The site on this DUF4158 domain-containing protein poses a problem of mixed chemistry. Its helices and loops set acidic and basic side chains beside aromatic and aliphatic ones, so a partner must cover nonpolar surface while compensating the polar groups that it separates from water. The partner here is a helical minibinder of 63 residues. All structures and effects on binding described below are computed estimates, and none has been tested by experiment.

Target sequence: MAIKNELSILTKAEQLDLYSPPLLSLEQQRLYFTPNEIELTELKSIRLRNHRCYFIALLGYFKSKPVILSPSFNLIFDDMQFISTQVQGGKGIRPFSINKMQRDRIYQRILRLLNYQKWDESLHFAPLYEHLVMVGKAWLEPRYLFDAAAEYLATHRIAIPKYTALLQIVGGDKLIIPFC

Starting binder sequence: MSLEEYARELFERMKKDPEFAEEVLKPFSPEDQESIRRFLQSPSPRFARLGIRKLARGLARLQ

In silico complex, binder last:
Amino acid sequence: MAIKNELSILTKAEQLDLYSPPLLSLEQQRLYFTPNEIELTELKSIRLRNHRCYFIALLGYFKSKPVILSPSFNLIFDDMQFISTQVQGGKGIRPFSINKMQRDRIYQRILRLLNYQKWDESLHFAPLYEHLVMVGKAWLEPRYLFDAAAEYLATHRIAIPKYTALLQIVGGDKLIIPFC
Amino acid sequence: MSLEEYARELFERMKKDPEFAEEVLKPFSPEDQESIRRFLQSPSPRFARLGIRKLARGLARLQ
């Protein structure tokens, strides 16, 4: 219980904000949920209407912040209604289930379309770590380093990993900030 | 003033004036325009700041 709070760089509210679907205004819904021509072509290969709507939702959320999310249908209900009725044209959409394999395939499409890589520690840890060492020479503060990590990953088109992975890099034993 | 500070001031005006926003972004490639708009409009302050930095870098390349 106490270990969670002692290891955290971000507050619970900040963690929730980063790793939850954003609350979108109508203008943001139009911006993020309107497919471009390449994305429309990709949609043609998704046979199920419910999966096309879910793909549009996850794609839009990823455009607003490059975090891989697995939101429940209830959490994103209003956005799903907007997509189903306003973007795809037609009736509202009822709750449905998507299994892990189907969701993984949706994200494979999203990452390819946006030219993003999934976080892979073996490929991405060392370059990010080296970047953070350089940033830390200028300002050694955990929240600043966390922001720098997120910016680096988005700039290099690497999906933001889970909070625990970033916490290990920024605030954990693997950081060598003390010898700088 | 730094380019980032200038870009931040520019963004404040872009929010108030859509025609100005279109003129600011017009010199950028369509891909850059989309990327900058995507992050600038993000409800996440962390990624909105990334949008400002992308705008600043784009402005620097035009000069």

Each round mutates the running best, initially the starting design, and is compared with it.

## Round 1: P43N

The binder loop mutation P43N comes out far behind in the prediction. The proline rests against target P22 and L24, whereas the asparagine variant cannot be placed reliably on the target. In this background the loop may depend on proline's rigidity or nonpolar ring, and P43 stays.

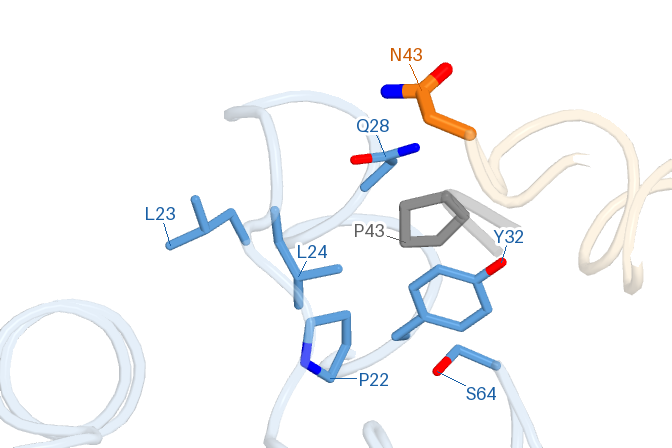
P43N overlaid on the earlier pose near target P22, L24 and Y32, with the old side chain gray, the new one orange and target residues blue. These views use one predicted model apiece and draw its polar contacts as dashes; the text counts only contacts that most of the models share.

## Round 2: F47W

With F47W in binder helix 4, predicted affinity decreases. Phenylalanine sits among target L18, K65, P66, A154 and I160, and tryptophan keeps these neighbors while adding target A150. The contacts alone do not explain the decline, although the larger ring may fit less comfortably. F47 is retained.

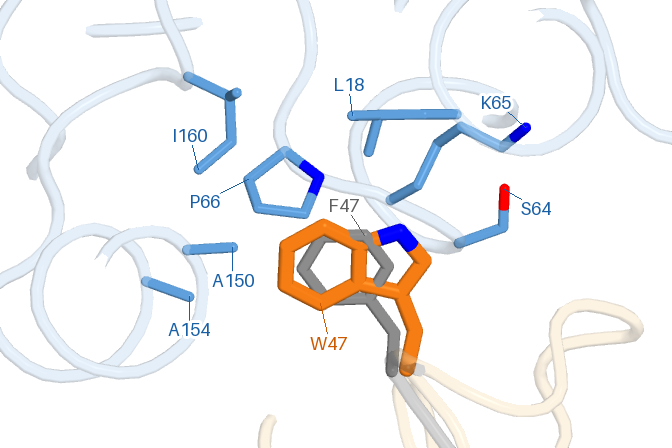
F47W among target L18, K65, P66, A150, A154 and I160.

## Round 3: R46A

The predicted effect of R46A, also in helix 4, is negative. Arginine forms a salt bridge with target D147 and lies against target F146, but alanine makes no lasting contact. Binder Q41 also loses its backbone hydrogen bond to target Y32. Reach and positive charge both appear useful, and R46 stays.

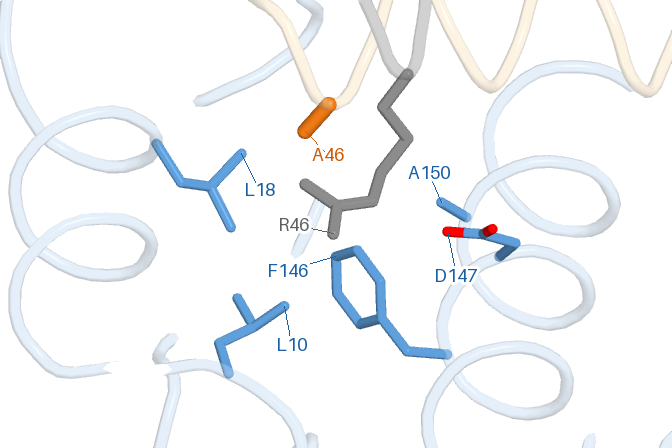
R46A beside target F146 and D147.

## Round 4: S42L

S42L, in the binder loop, sharply decreases predicted affinity. Serine hydrogen-bonds to the backbone of target S64, and its own backbone bonds to target Y32. With leucine, no dependable binding arrangement emerges, perhaps because the hydroxyl is lost or the added bulk crowds the loop. The mutation is dropped.

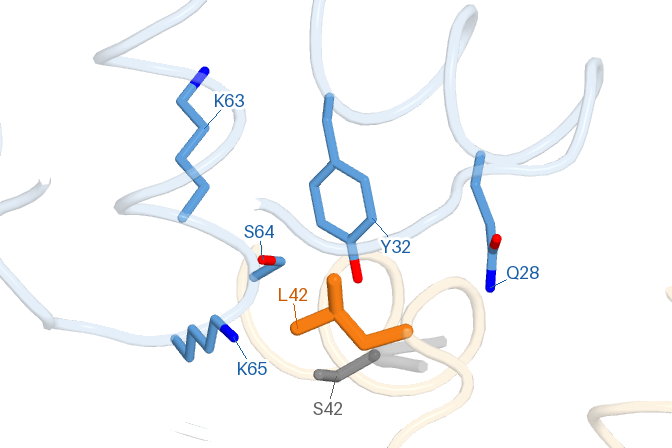
S42L overlaid on the earlier pose near target Y32, K63 and S64.

## Round 5: F39Y

F39Y in binder helix 3 comes out behind in the prediction. Phenylalanine only grazes target K63, S64, P66 and Y116, while tyrosine settles against S64. Binder L50 gains contact with target E151, and binder E34 no longer lies near the like charge of target E39. These seemingly helpful changes leave the result unexplained, and F39 stays.

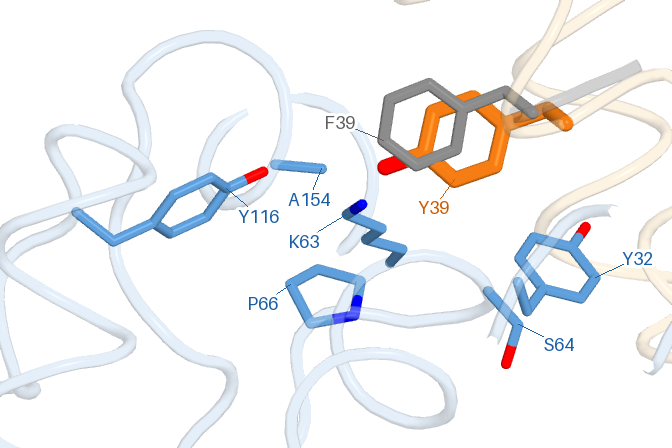
F39Y near target K63, S64, P66 and Y116.

## Round 6: E34D

With E34D in helix 3, predicted affinity increases. The glutamate lies near acidic target E39, whereas the shorter aspartate forms a salt bridge with target R157, replacing binder E31 in that role. Binder R38 gives up its contact with target K63 and its backbone hydrogen bond to target Y32. It now bonds to target Y116 and the backbone of target A154, despite approaching the positive R157.

Exchanging repulsion for attraction at binder position 34, together with the new bonds from R38, plausibly accounts for the gain. E34D enters the running best.

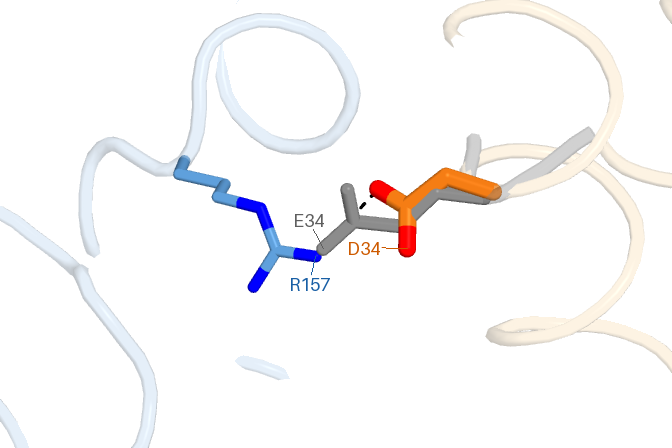
E34D beside target R157, with the old binder overlaid on the new pose.

## Round 7: D34E, F39H and L50K

Together, D34E, F39H and L50K have a strongly negative predicted effect. In the running best, binder D34 pairs with target R157, binder F39 touches target A154, and binder L50 meets target E151. The variant has no trustworthy placement. It reverses the preceding gain and makes two nonpolar positions polar, but no single mutation can be blamed, and all are discarded.

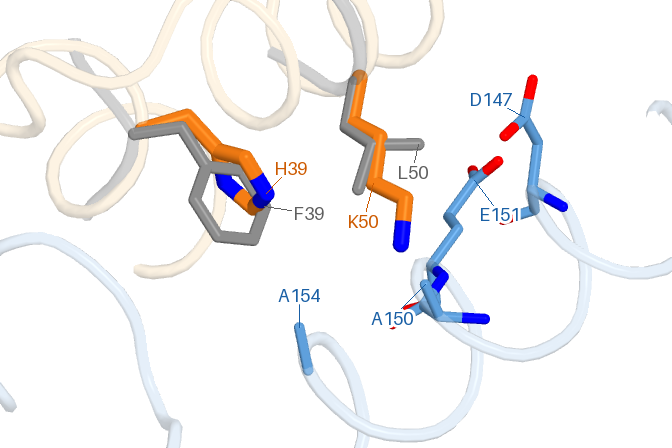
L50K and F39H overlaid on the earlier pose near target D147, A150, E151 and A154.

## Round 8: F47L

F47L comes out behind in the prediction. Leucine keeps the contact with target K65 but loses the ring's contacts with target L18, P66, A154 and I160. Binder S42 also loses its backbone bond to target Y32. Binder R46 leaves target F146 and gains a salt bridge with target E14, while nearing the like charge of target R143. The lost contacts seem to outweigh the new ones, so F47 stays.

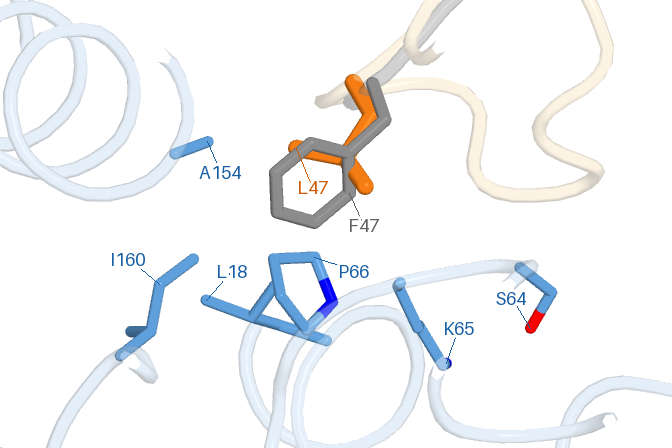
F47L among target L18, K65, P66, A154 and I160.

## Round 9: F47Y, L50M and R57A

Predicted affinity decreases steeply when F47Y, L50M and R57A are combined in helix 4. The set adds a hydroxyl to the ring beside target L18 and I160, alters the side chain resting on target E151, and removes the salt bridge from binder R57 to that glutamate. The modeled complex is too uncertain to show new contacts, and the individual effects cannot be separated. None is kept.

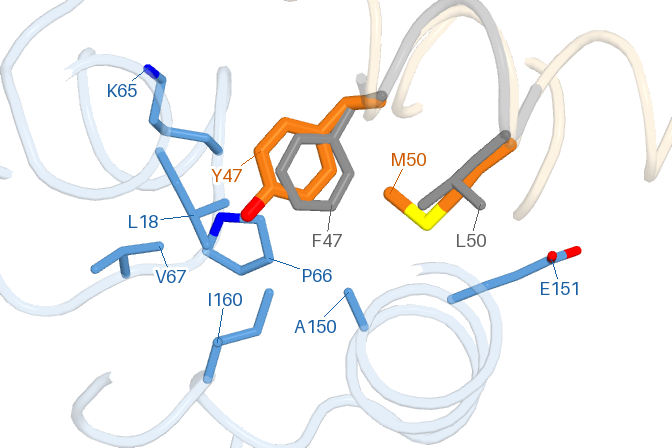
F47Y and L50M near target L18, K65, P66, E151 and I160.

## Round 10: L50F

L50F has a positive predicted effect. Leucine reaches only target E151, while phenylalanine spreads across D147, A150 and E151 of the same target helix. The broad ring probably covers the alanine and the carbon portions of the acidic side chains more fully. Binder R49 gains a salt bridge with target D147, and binder E31 and S35 meet target T155, although binder R46 leaves target F146. L50F is carried forward.

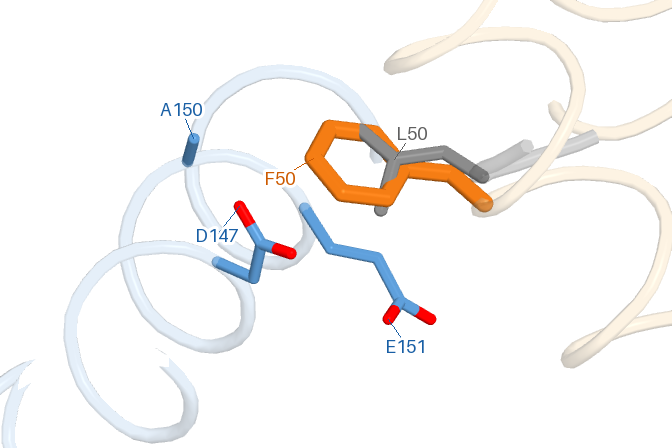
L50F beside target D147, A150 and E151.

## Round 11: R38K

R38K in helix 3 comes out far behind in the prediction. Arginine hydrogen-bonds to target Y116 and the backbone of target A154 and T155, while lying against target R157. Lysine preserves the charge yet yields no reliable complex, suggesting that the flat guanidinium group and its spread of hydrogen-bond donors are what matter. R38 remains.

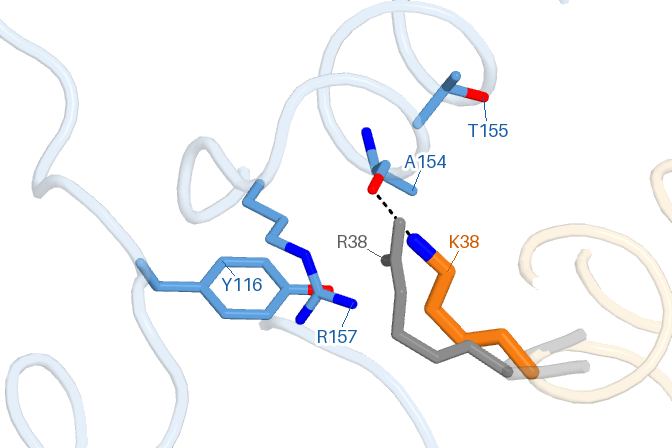
R38K near target Y116, A154, T155 and R157.

## Round 12: R38W

For R38W, the predicted effect is strongly negative. The binder again lacks a convincing position on the target. Tryptophan is flat, but presumably cannot reproduce arginine's hydrogen bonds to target Y116 and the nearby target backbone. The running best is unchanged.

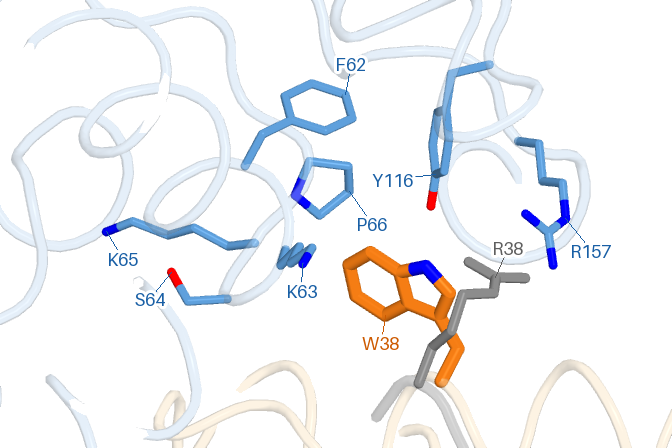
R38W near target K63, S64, Y116 and R157.

## Round 13: P43N

P43N, now made in a binder carrying D34 and F50, comes out ahead in the prediction. Here proline contacts target P22, Y32 and S64. Asparagine gives up P22 but stays against Y32, bonds to it through the binder backbone, and hydrogen-bonds to S64.

The same mutation falls far behind in round 1, so its value depends on the rest of the binder. The intervening mutations may seat the loop where these polar bonds can form. N43 joins the running best.

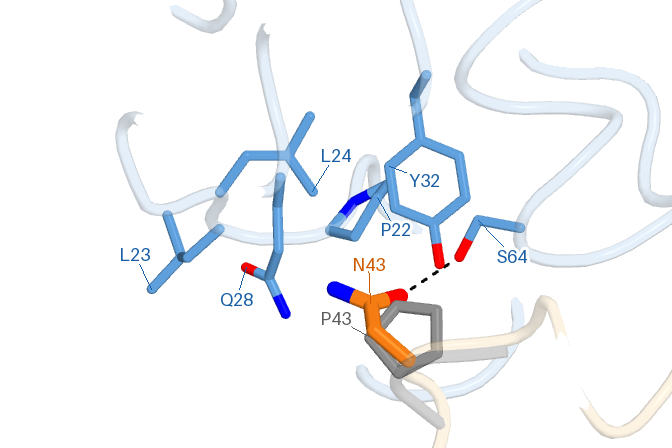
P43N near target P22, Y32 and S64.

## Round 14: R46F

R46F greatly decreases predicted affinity. It removes the arginine that pairs with target D147, and the variant finds no well-defined binding mode. Taken with R46A, this suggests that the position needs a long, positively charged side chain and that bulk is no substitute. R46 is retained.

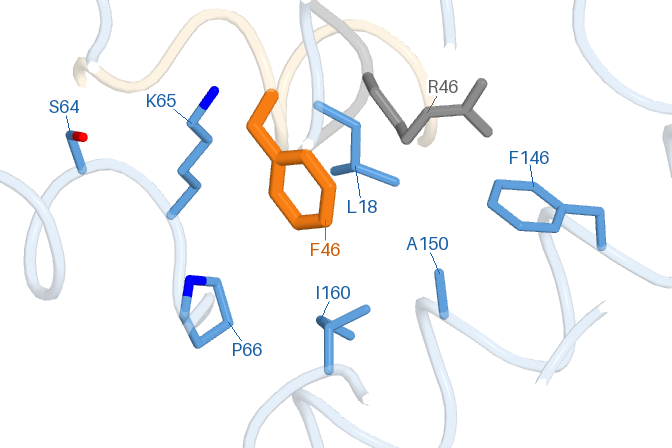
R46F near target L18, F146, A150 and I160.

## Round 15: P45E

The predicted effect of P45E in helix 4 is essentially neutral. Neither proline nor glutamate makes persistent contact with the target, which probably explains the tolerance. The running best keeps P45.

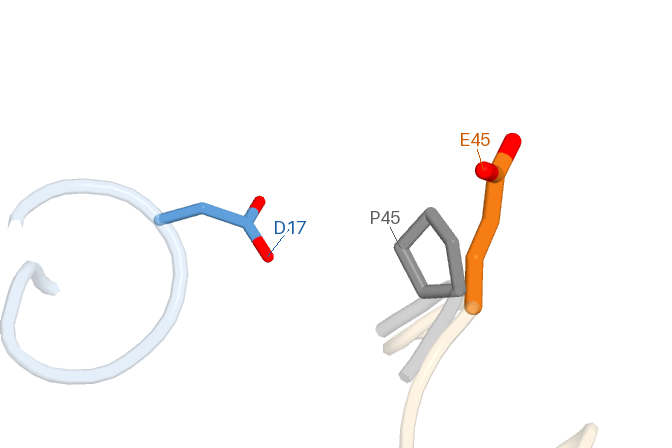
P45E shown with target D17.

## Round 16: S44N, P45E and F47I

With S44N, P45E and F47I together, predicted affinity increases. In the binder loop, S44 only brushes target S64, whereas N44 hydrogen-bonds to the side chain and backbone of target D17 and leans on target K65. Binder E45 still has no stable partner. Binder I47 retains target K65 and P66 but loses L18, A154 and I160, while binder R46 gains contact with target L10 and L18 and a salt bridge with target E14.

The new interactions of N44 and R46 may offset the smaller footprint at position 47, but no mutation can be credited alone. All three are carried forward.

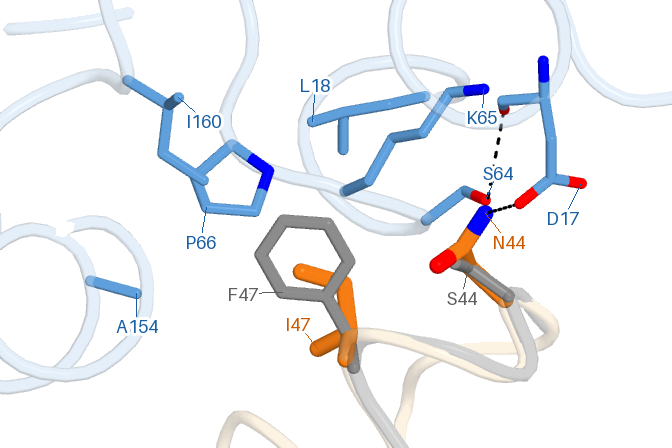
F47I and S44N near target D17, L18, S64, K65 and P66.

## Round 17: R38K, N43L and F50L

The combination of R38K, N43L and F50L comes out far behind in the prediction. It replaces the arginine bonded to target Y116, the amide bonded to target S64, and the ring covering target D147, A150 and E151. No credible arrangement of the complex results. R38K is already very unfavorable alone in round 11, but each mutation's share here is unknown, and the set is discarded.

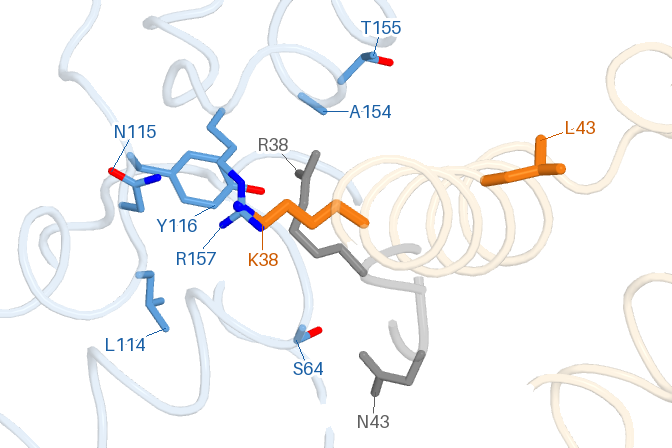
R38K and N43L overlaid on the earlier pose near target S64, Y116, A154, T155 and R157.

## The final design

The overall best is the design from round 16, which comes out far ahead of the start in the prediction and has a confidently modeled interface. It carries E34D, P43N, S44N, P45E, F47I and L50F.

Final binder sequence: MSLEEYARELFERMKKDPEFAEEVLKPFSPEDQDSIRRFLQSNNERIARFGIRKLARGLARLQ

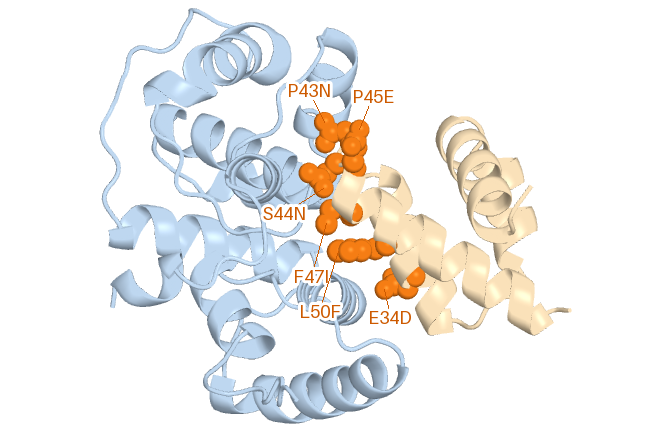
The whole final complex, with the target pale blue, the binder pale orange and side chains that differ from the start as orange spheres.

## What the predictions favor

In binder helix 3, the predictions favor aspartate at 34 to pair with target R157, and arginine at 38 to bond with target Y116 and the backbone of target A154 and T155. Phenylalanine is preferred to tyrosine at 39. In the binder loop, they favor compact hydrogen-bonding residues: serine at 42 and asparagine at 43 toward target S64, and asparagine at 44 toward target D17. The benefit of N43 appears only with D34 and F50 present, and N44 is tested only in combination.

In binder helix 4, the favored pattern is positive charge around nonpolar contacts. Binder R46 pairs with target E14 and D147, binder R49 with target D147, and binder K54 and R57 with target E151. Phenylalanine suits position 50. Position 47 takes a hydrophobic side chain against target K65 and P66, either phenylalanine or, alongside N44 and E45, isoleucine, while position 45 accepts proline or glutamate.

The predictions argue against tryptophan or leucine at 47 and alanine at 46. They argue most strongly against lysine or tryptophan at 38, leucine at 42 and phenylalanine at 46, each of which replaces a side chain that has specific polar partners on the target.